The target is a DUF1330 domain-containing protein from Actinomycetota.

Target sequence: MEDNQVTCIAVGILREMKDEAVFSEYRAVAADAIAKHGGTILIPPSPPTVLDGEDAPAAVVILEFPDKESAEAWRNDPELASVHDQRNAGVHMDILAVGL

Starting minibinder: SIKITKEMEIKIKKMIKEFKKTNKRTHFPTIDEDGNFFDAAIDKQNDKYTFSLFYRKAGASINDYDFKFKYASSKEELIKQILELFGIQ

This is the structural model for those sequences.
Amino acid sequence: MEDNQVTCIAVGILREMKDEAVFSEYRAVAADAIAKHGGTILIPPSPPTVLDGEDAPAAVVILEFPDKESAEAWRNDPELASVHDQRNAGVHMDILAVGL
Amino acid sequence: SIKITKEMEIKIKKMIKEFKKTNKRTHFPTIDEDGNFFDAAIDKQNDKYTFSLFYRKAGASINDYDFKFKYASSKEELIKQILELFGIQ
Repeated sequence: MEDNQVTCIAVGILREMKDEAVFSEYRAVAADAIAKHGGTILIPPSPPTVLDGEDAPAAVVILEFPDKESAEAWRNDPELASVHDQRNAGVHMDILAVGL
Repeated sequence: SIKITKEMEIKIKKMIKEFKKTNKRTHFPTIDEDGNFFDAAIDKQNDKYTFSLFYRKAGASINDYDFKFKYASSKEELIKQILELFGIQ
């Protein structure tokens, strides 16, 4: 019996809102852009509950990818350059991938 | 403005009151009586007062949500923006 595995999690940390309308436009196309490389939005952007520490970010988003190579392909795909530019025009978001 | 129930209006006012009292991050995830999910926080970040909201209607898909962010240099102005967002008073 074959098992579908997700070995990579990408964490988006919203540090700053630059342009809410532009970020809203990005959100309309984000899921399809992520899916082109096998990814999904596991947890959409939402304010975190602070379990420890201070200075919570405005929002955290969790993406799943099959592996790190897929996450890197998503970020580096020339056909998605305008989508990434749109995200970066709307927000300052740190995006970090972990796993294999 | 975002349309809310009377019950939700009371909860939003309670969240605002708690932030004013404590001057500390107030995180308020809740579900209204219709099953709509609100995940809200009021905080002070980088010398500004901030409000973050994740909102999703009951039964909506994971990709069918709204996210709102407001900020101001004073508590009073931020609270005004929150009340305007929800059409309160």

The structures and binding changes that follow are computed predictions, not experimental observations.

We begin with D39->S and K68->R in the binder, a mutant that comes out level with the starting design in the prediction. Serine rests against the target's P47 as aspartate did, and arginine, like lysine, only grazes the target's E20. The starting design remains the incumbent, our best so far.

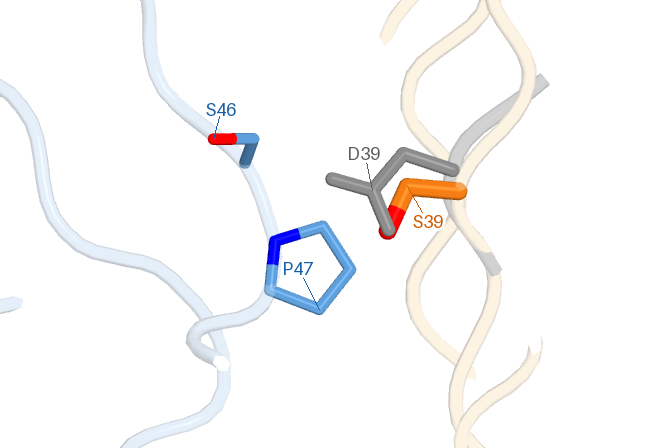
D39->S beside target S46 and P47, with the old side chain gray, the new one orange and target residues blue. Dashes in these pictures mark polar contacts in a single prediction; a bond that most other predictions lack is treated as absent in the text.

With H27->N and Q45->H, predicted binding is essentially unchanged. Binder position 27 gives up hydrogen bonds to the target's P47 backbone and T49 for one to the P48 backbone. Position 45 switches its hydrogen bond from the target's A56 backbone to D55. These trades seem to cancel, and we keep the incumbent.

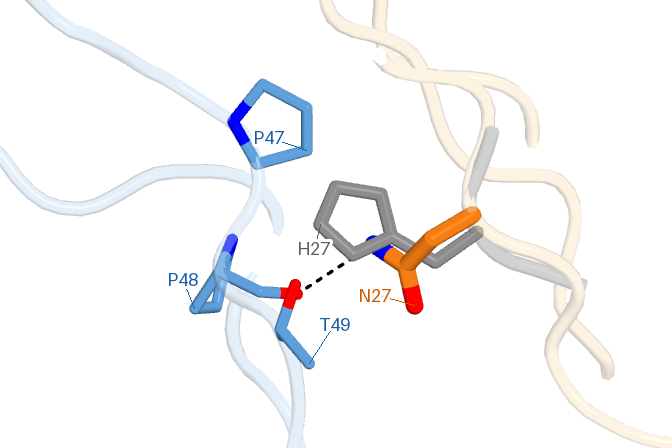
H27->N with target P47, P48 and T49.

The mutant carrying D39->P and F54->I is expected to be a much weaker binder. The original residues lie on neighboring strands and cover the target's proline-rich loop, at P47 and at P44 and S46 respectively. Proline could disrupt its strand, but the model cannot place this mutant reliably, so we have no new contacts to inspect.

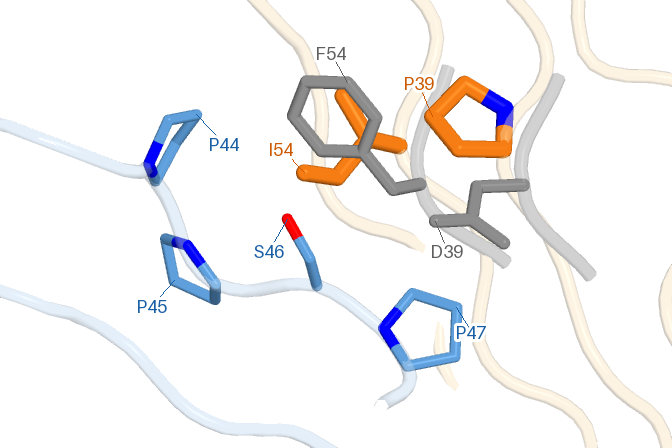
F54->I and D39->P with target P44, P45, S46 and P47.

Pairing D39->T with F54->I also comes out far behind in the prediction, again without a dependable pose. Threonine suits a strand, so suspicion shifts to the shared isoleucine, which branches near the backbone and may fit the target loop poorly. It is never tested alone, however.

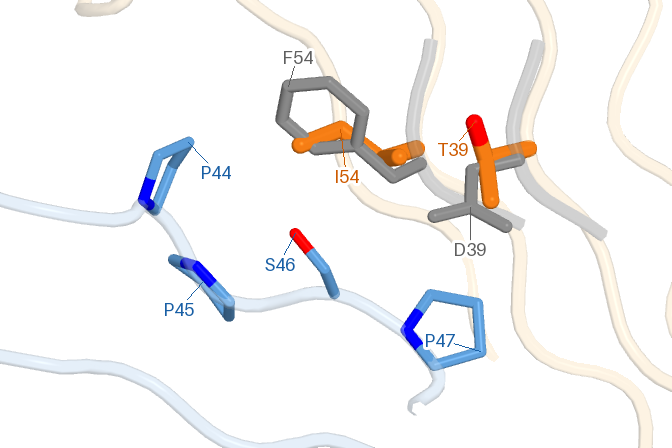
F54->I and D39->T with target P44, P45, S46 and P47.

Next, D39->S with A41->I is predicted to bind far more weakly, and its placement is uncertain. Since S39 was tolerated earlier, isoleucine is the likelier cause. The binder's A41 sits against the target's P47, where there may be room for little beyond a methyl group.

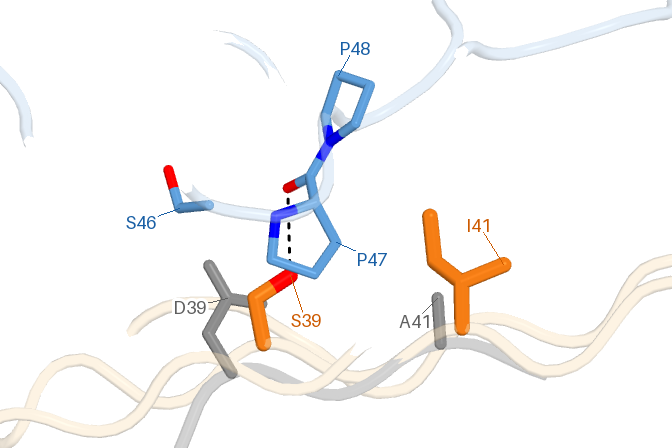
A41->I and D39->S with target S46, P47 and P48.

I31->K with F54->M comes out ahead in the prediction. Binder position 31 has no lasting target contact either way. Methionine keeps phenylalanine's contacts with the target's P44 and S46 and adds P45, while the binder's F67 now reaches the target's F23. A flexible, nonpolar chain may follow this loop better than a rigid ring, though we cannot separate the substitutions. Both enter the new incumbent.

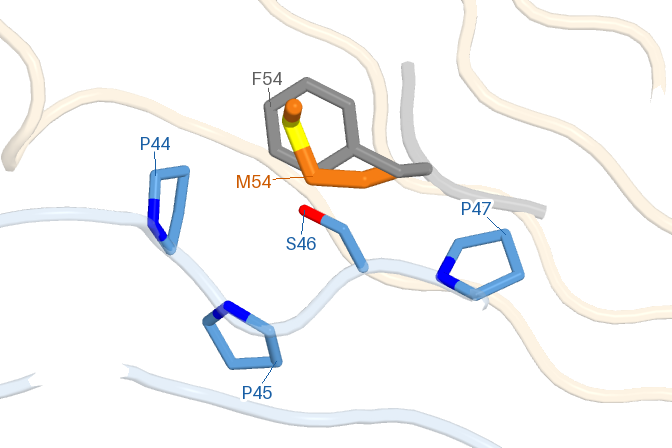
F54->M with target P44, P45, S46 and P47.

On that background, A40->S with A41->V is expected to be a far weaker binder. Position 40 still only brushes the target's P47. Valine packs against that proline, but the binder's S52 loses contact with it, and M54 loses the target's S46. As with isoleucine, extra bulk at 41 may hold the sheet off the loop.

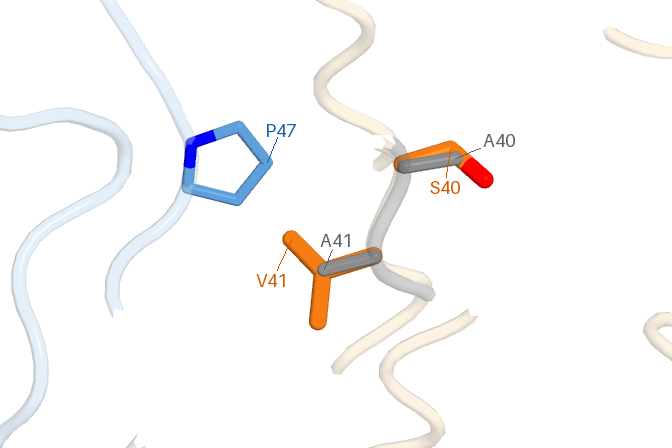
A41->V and A40->S with target P47.

Now take T50->R and F69->V, a mutant predicted to bind much more tightly. Threonine had no stable contact, whereas the long arginine hydrogen-bonds to the target's A56 backbone and lies against A58. Valine preserves phenylalanine's packing on the target's M17 and A58 and its backbone hydrogen bond to E20. The binder's Y71 gains a hydrogen bond to the M17 backbone, perhaps because the smaller valine lets that strand settle closer. Together these apparently outweigh the loss of binder Q45's bond to target A56 and binder D66's salt bridge to target R27. This mutant becomes the incumbent.

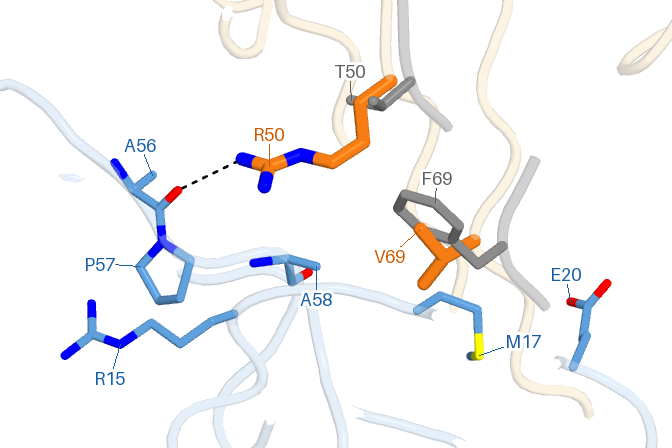
F69->V and T50->R with target R15, M17, E20, A56, P57 and A58.

R25->Y with T26->V falls far behind in the prediction. The binder's R25, in a loop, hydrogen-bonded to the target's P48 backbone and packed against V50. The binder now docks differently, with tyrosine just skimming the target's R27 and A28. Position 26 has no steady contact before or after, which points toward the lost arginine.

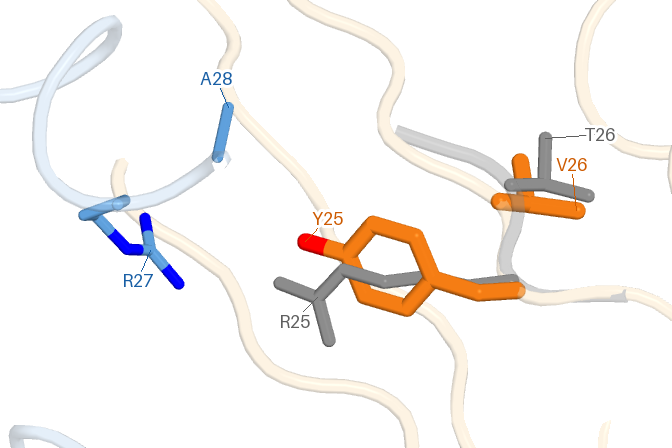
R25->Y and T26->V near target R27 and A28, with the old binder overlaid on the new pose.

For R25->Y with S52->A, the model predicts much weaker binding. The pose changes here too, leaving tyrosine without a regular partner. Serine had hydrogen-bonded to the target's A58 backbone, while alanine ends up against P44. Either lost bond could matter, judging from this mutant alone.

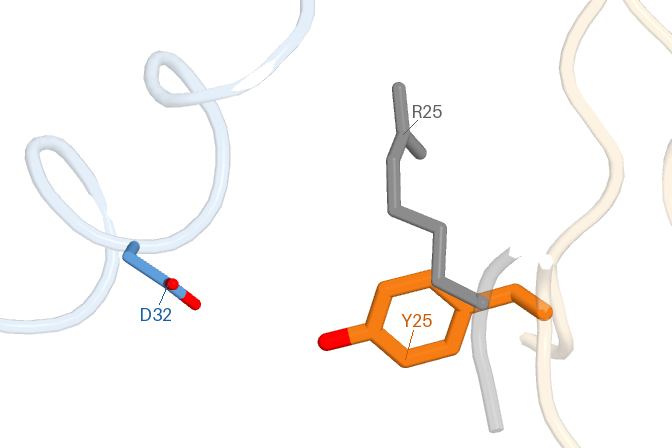
R25->Y near target D32, with the old binder overlaid on the new pose.

Combining Q45->H with S52->A is expected to bind about as well as the incumbent, which stays. Histidine, like glutamine, hardly meets the target's D55 and A56. Alanine forfeits the hydrogen bond to A58 with no evident cost, suggesting that R25->Y drove the previous drop.

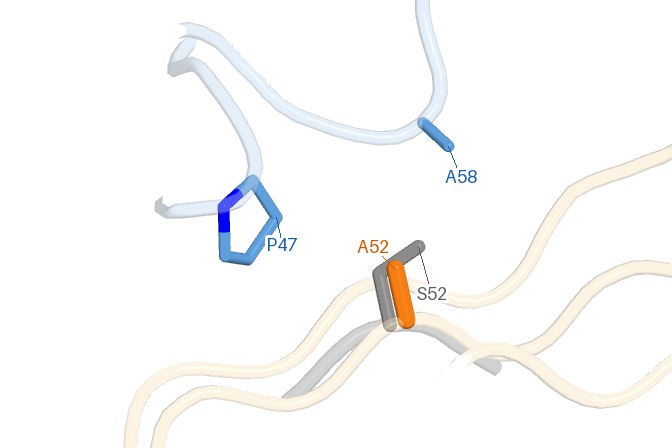
S52->A with target P47 and A58.

A40->K with R56->N yields a weaker predicted binder. Lysine grazes the target's P47 as alanine did, and asparagine loses arginine's faint contact with P44. The binder's V69 leaves the target's A58, although its R25 and H27 gain contacts. These mixed shifts do not clearly explain the decline.

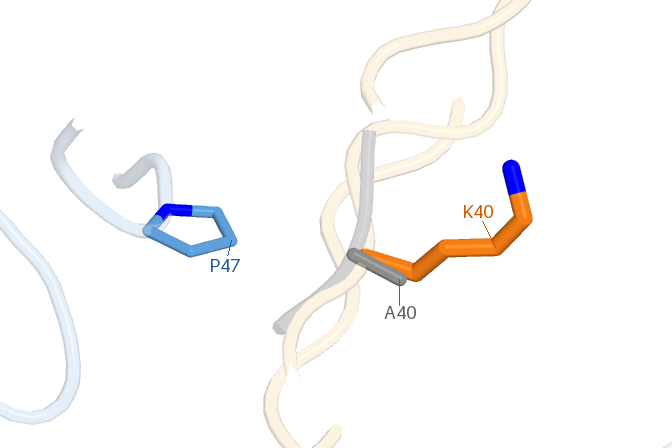
A40->K with target P47.

The R25->Y and Y71->E mutant is predicted to bind far more weakly. In an altered pose, the new tyrosine lands on the target's A31, away from P48. Glutamate at 71 keeps neither the packing against the target's M17 nor the hydrogen bond to its backbone. Both ends of the interface lose a hold, so we cannot divide the blame.

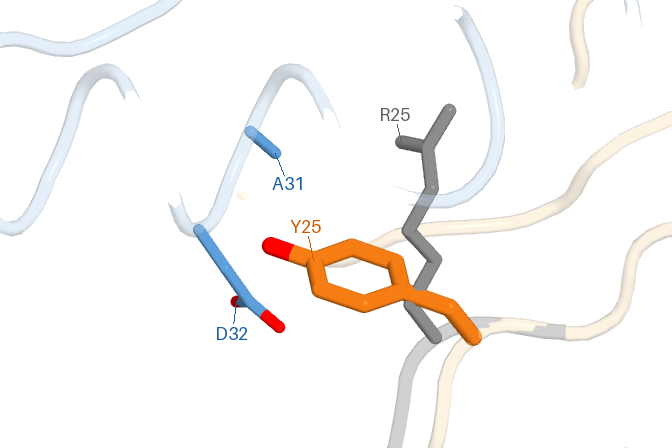
R25->Y near target A31 and D32, with the old binder overlaid on the new pose.

I62->R with Y65->W comes out behind in the prediction. Both sit in a binder loop. Tryptophan retains tyrosine's contacts with the target's R27, P44 and P45, but arginine abandons isoleucine's packing on P44 and only brushes I41 and L42. The binder's F67 and V69 also lose the target's F23 and A58, respectively. A charge may suit this nonpolar patch poorly, or the larger ring may displace the adjoining strand.

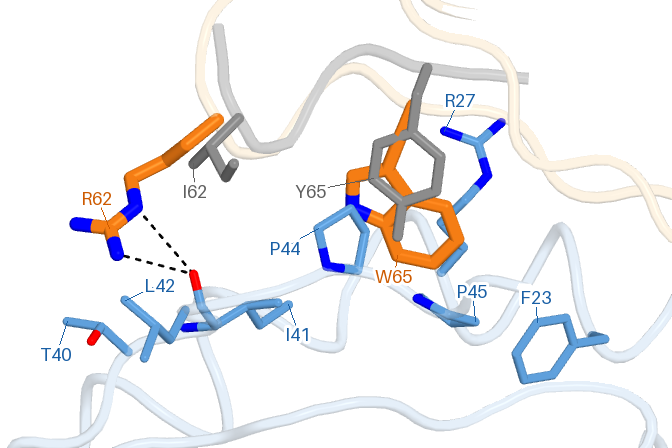
Y65->W and I62->R with target F23, R27, T40, I41, L42, P44 and P45.

Putting R25->Y together with I62->V gives what is expected to be a much weaker binder. Tyrosine finds no stable contact, and valine is carried from the target's P44 to the fringe of M17. Every mutant with Y25 has changed pose, whatever its companion, suggesting that arginine helps fix the binder's orientation.

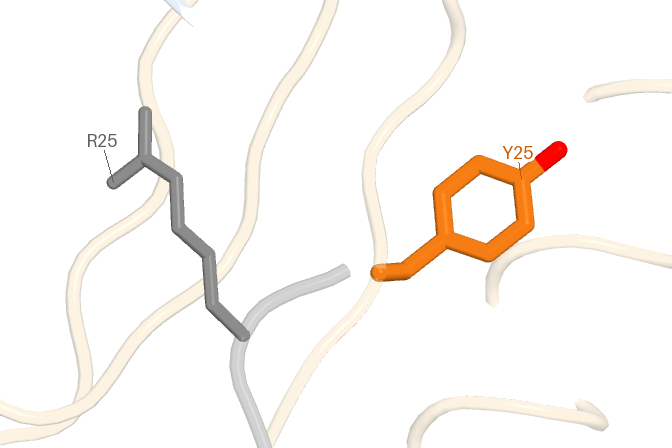
R25->Y, with the old binder overlaid on the new pose and no target residue near enough to draw.

R50->N with I62->T is predicted to bind more weakly. Threonine keeps the target's P44 and adds packing and a hydrogen bond at I41. The short asparagine, however, loses arginine's hold on the target's A56 and A58, and the binder's V69 also slips off A58. Although binder Q45 regains its bond to A56, reach at position 50 seems to matter more.

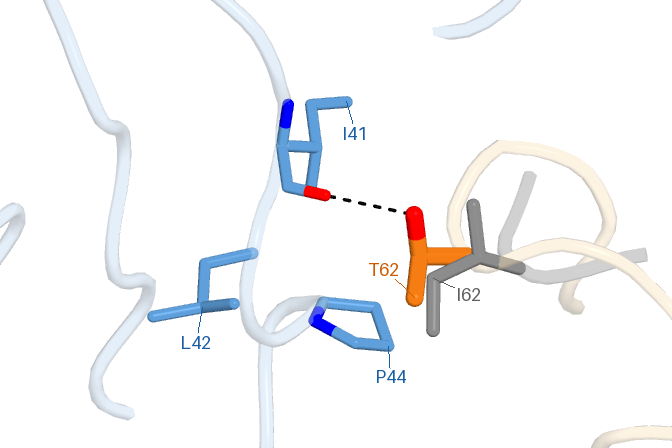
I62->T with target I41, L42 and P44.

The best design overall therefore carries I31->K, F54->M, T50->R and F69->V, and is expected to be a far stronger binder than the start, with a confidently modelled interface.

Final sequence: SIKITKEMEIKIKKMIKEFKKTNKRTHFPTKDEDGNFFDAAIDKQNDKYRFSLMYRKAGASINDYDFKVKYASSKEELIKQILELFGIQ

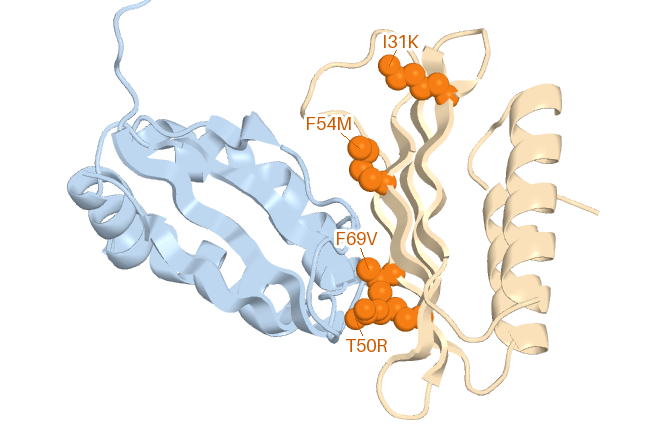
The final complex, with the target pale blue, the binder pale orange and side chains that differ from the start as orange spheres.

What does this target want? The predictions favor a close fit along its proline-rich loop, with a small alanine at binder position 41 against P47, flexible methionine at 54 by S46, and I62 and Y65 covering P44. They also favor nonpolar packing around the target's M17, supplied by the binder's F67, V69 and Y71, with K70 pairing with the target's E20. Long arginines at binder positions 25 and 50 reach the backbone of the target's P48 and A56, respectively.

There appears to be some freedom at binder positions 27, 45 and 68, and for serine at 39 or alanine at 52. Bearing in mind that every substitution came with a partner, the predictions argue most against tyrosine at 25, valine or isoleucine at 41 and isoleucine at 54, and more mildly against shortening the arginine at 50.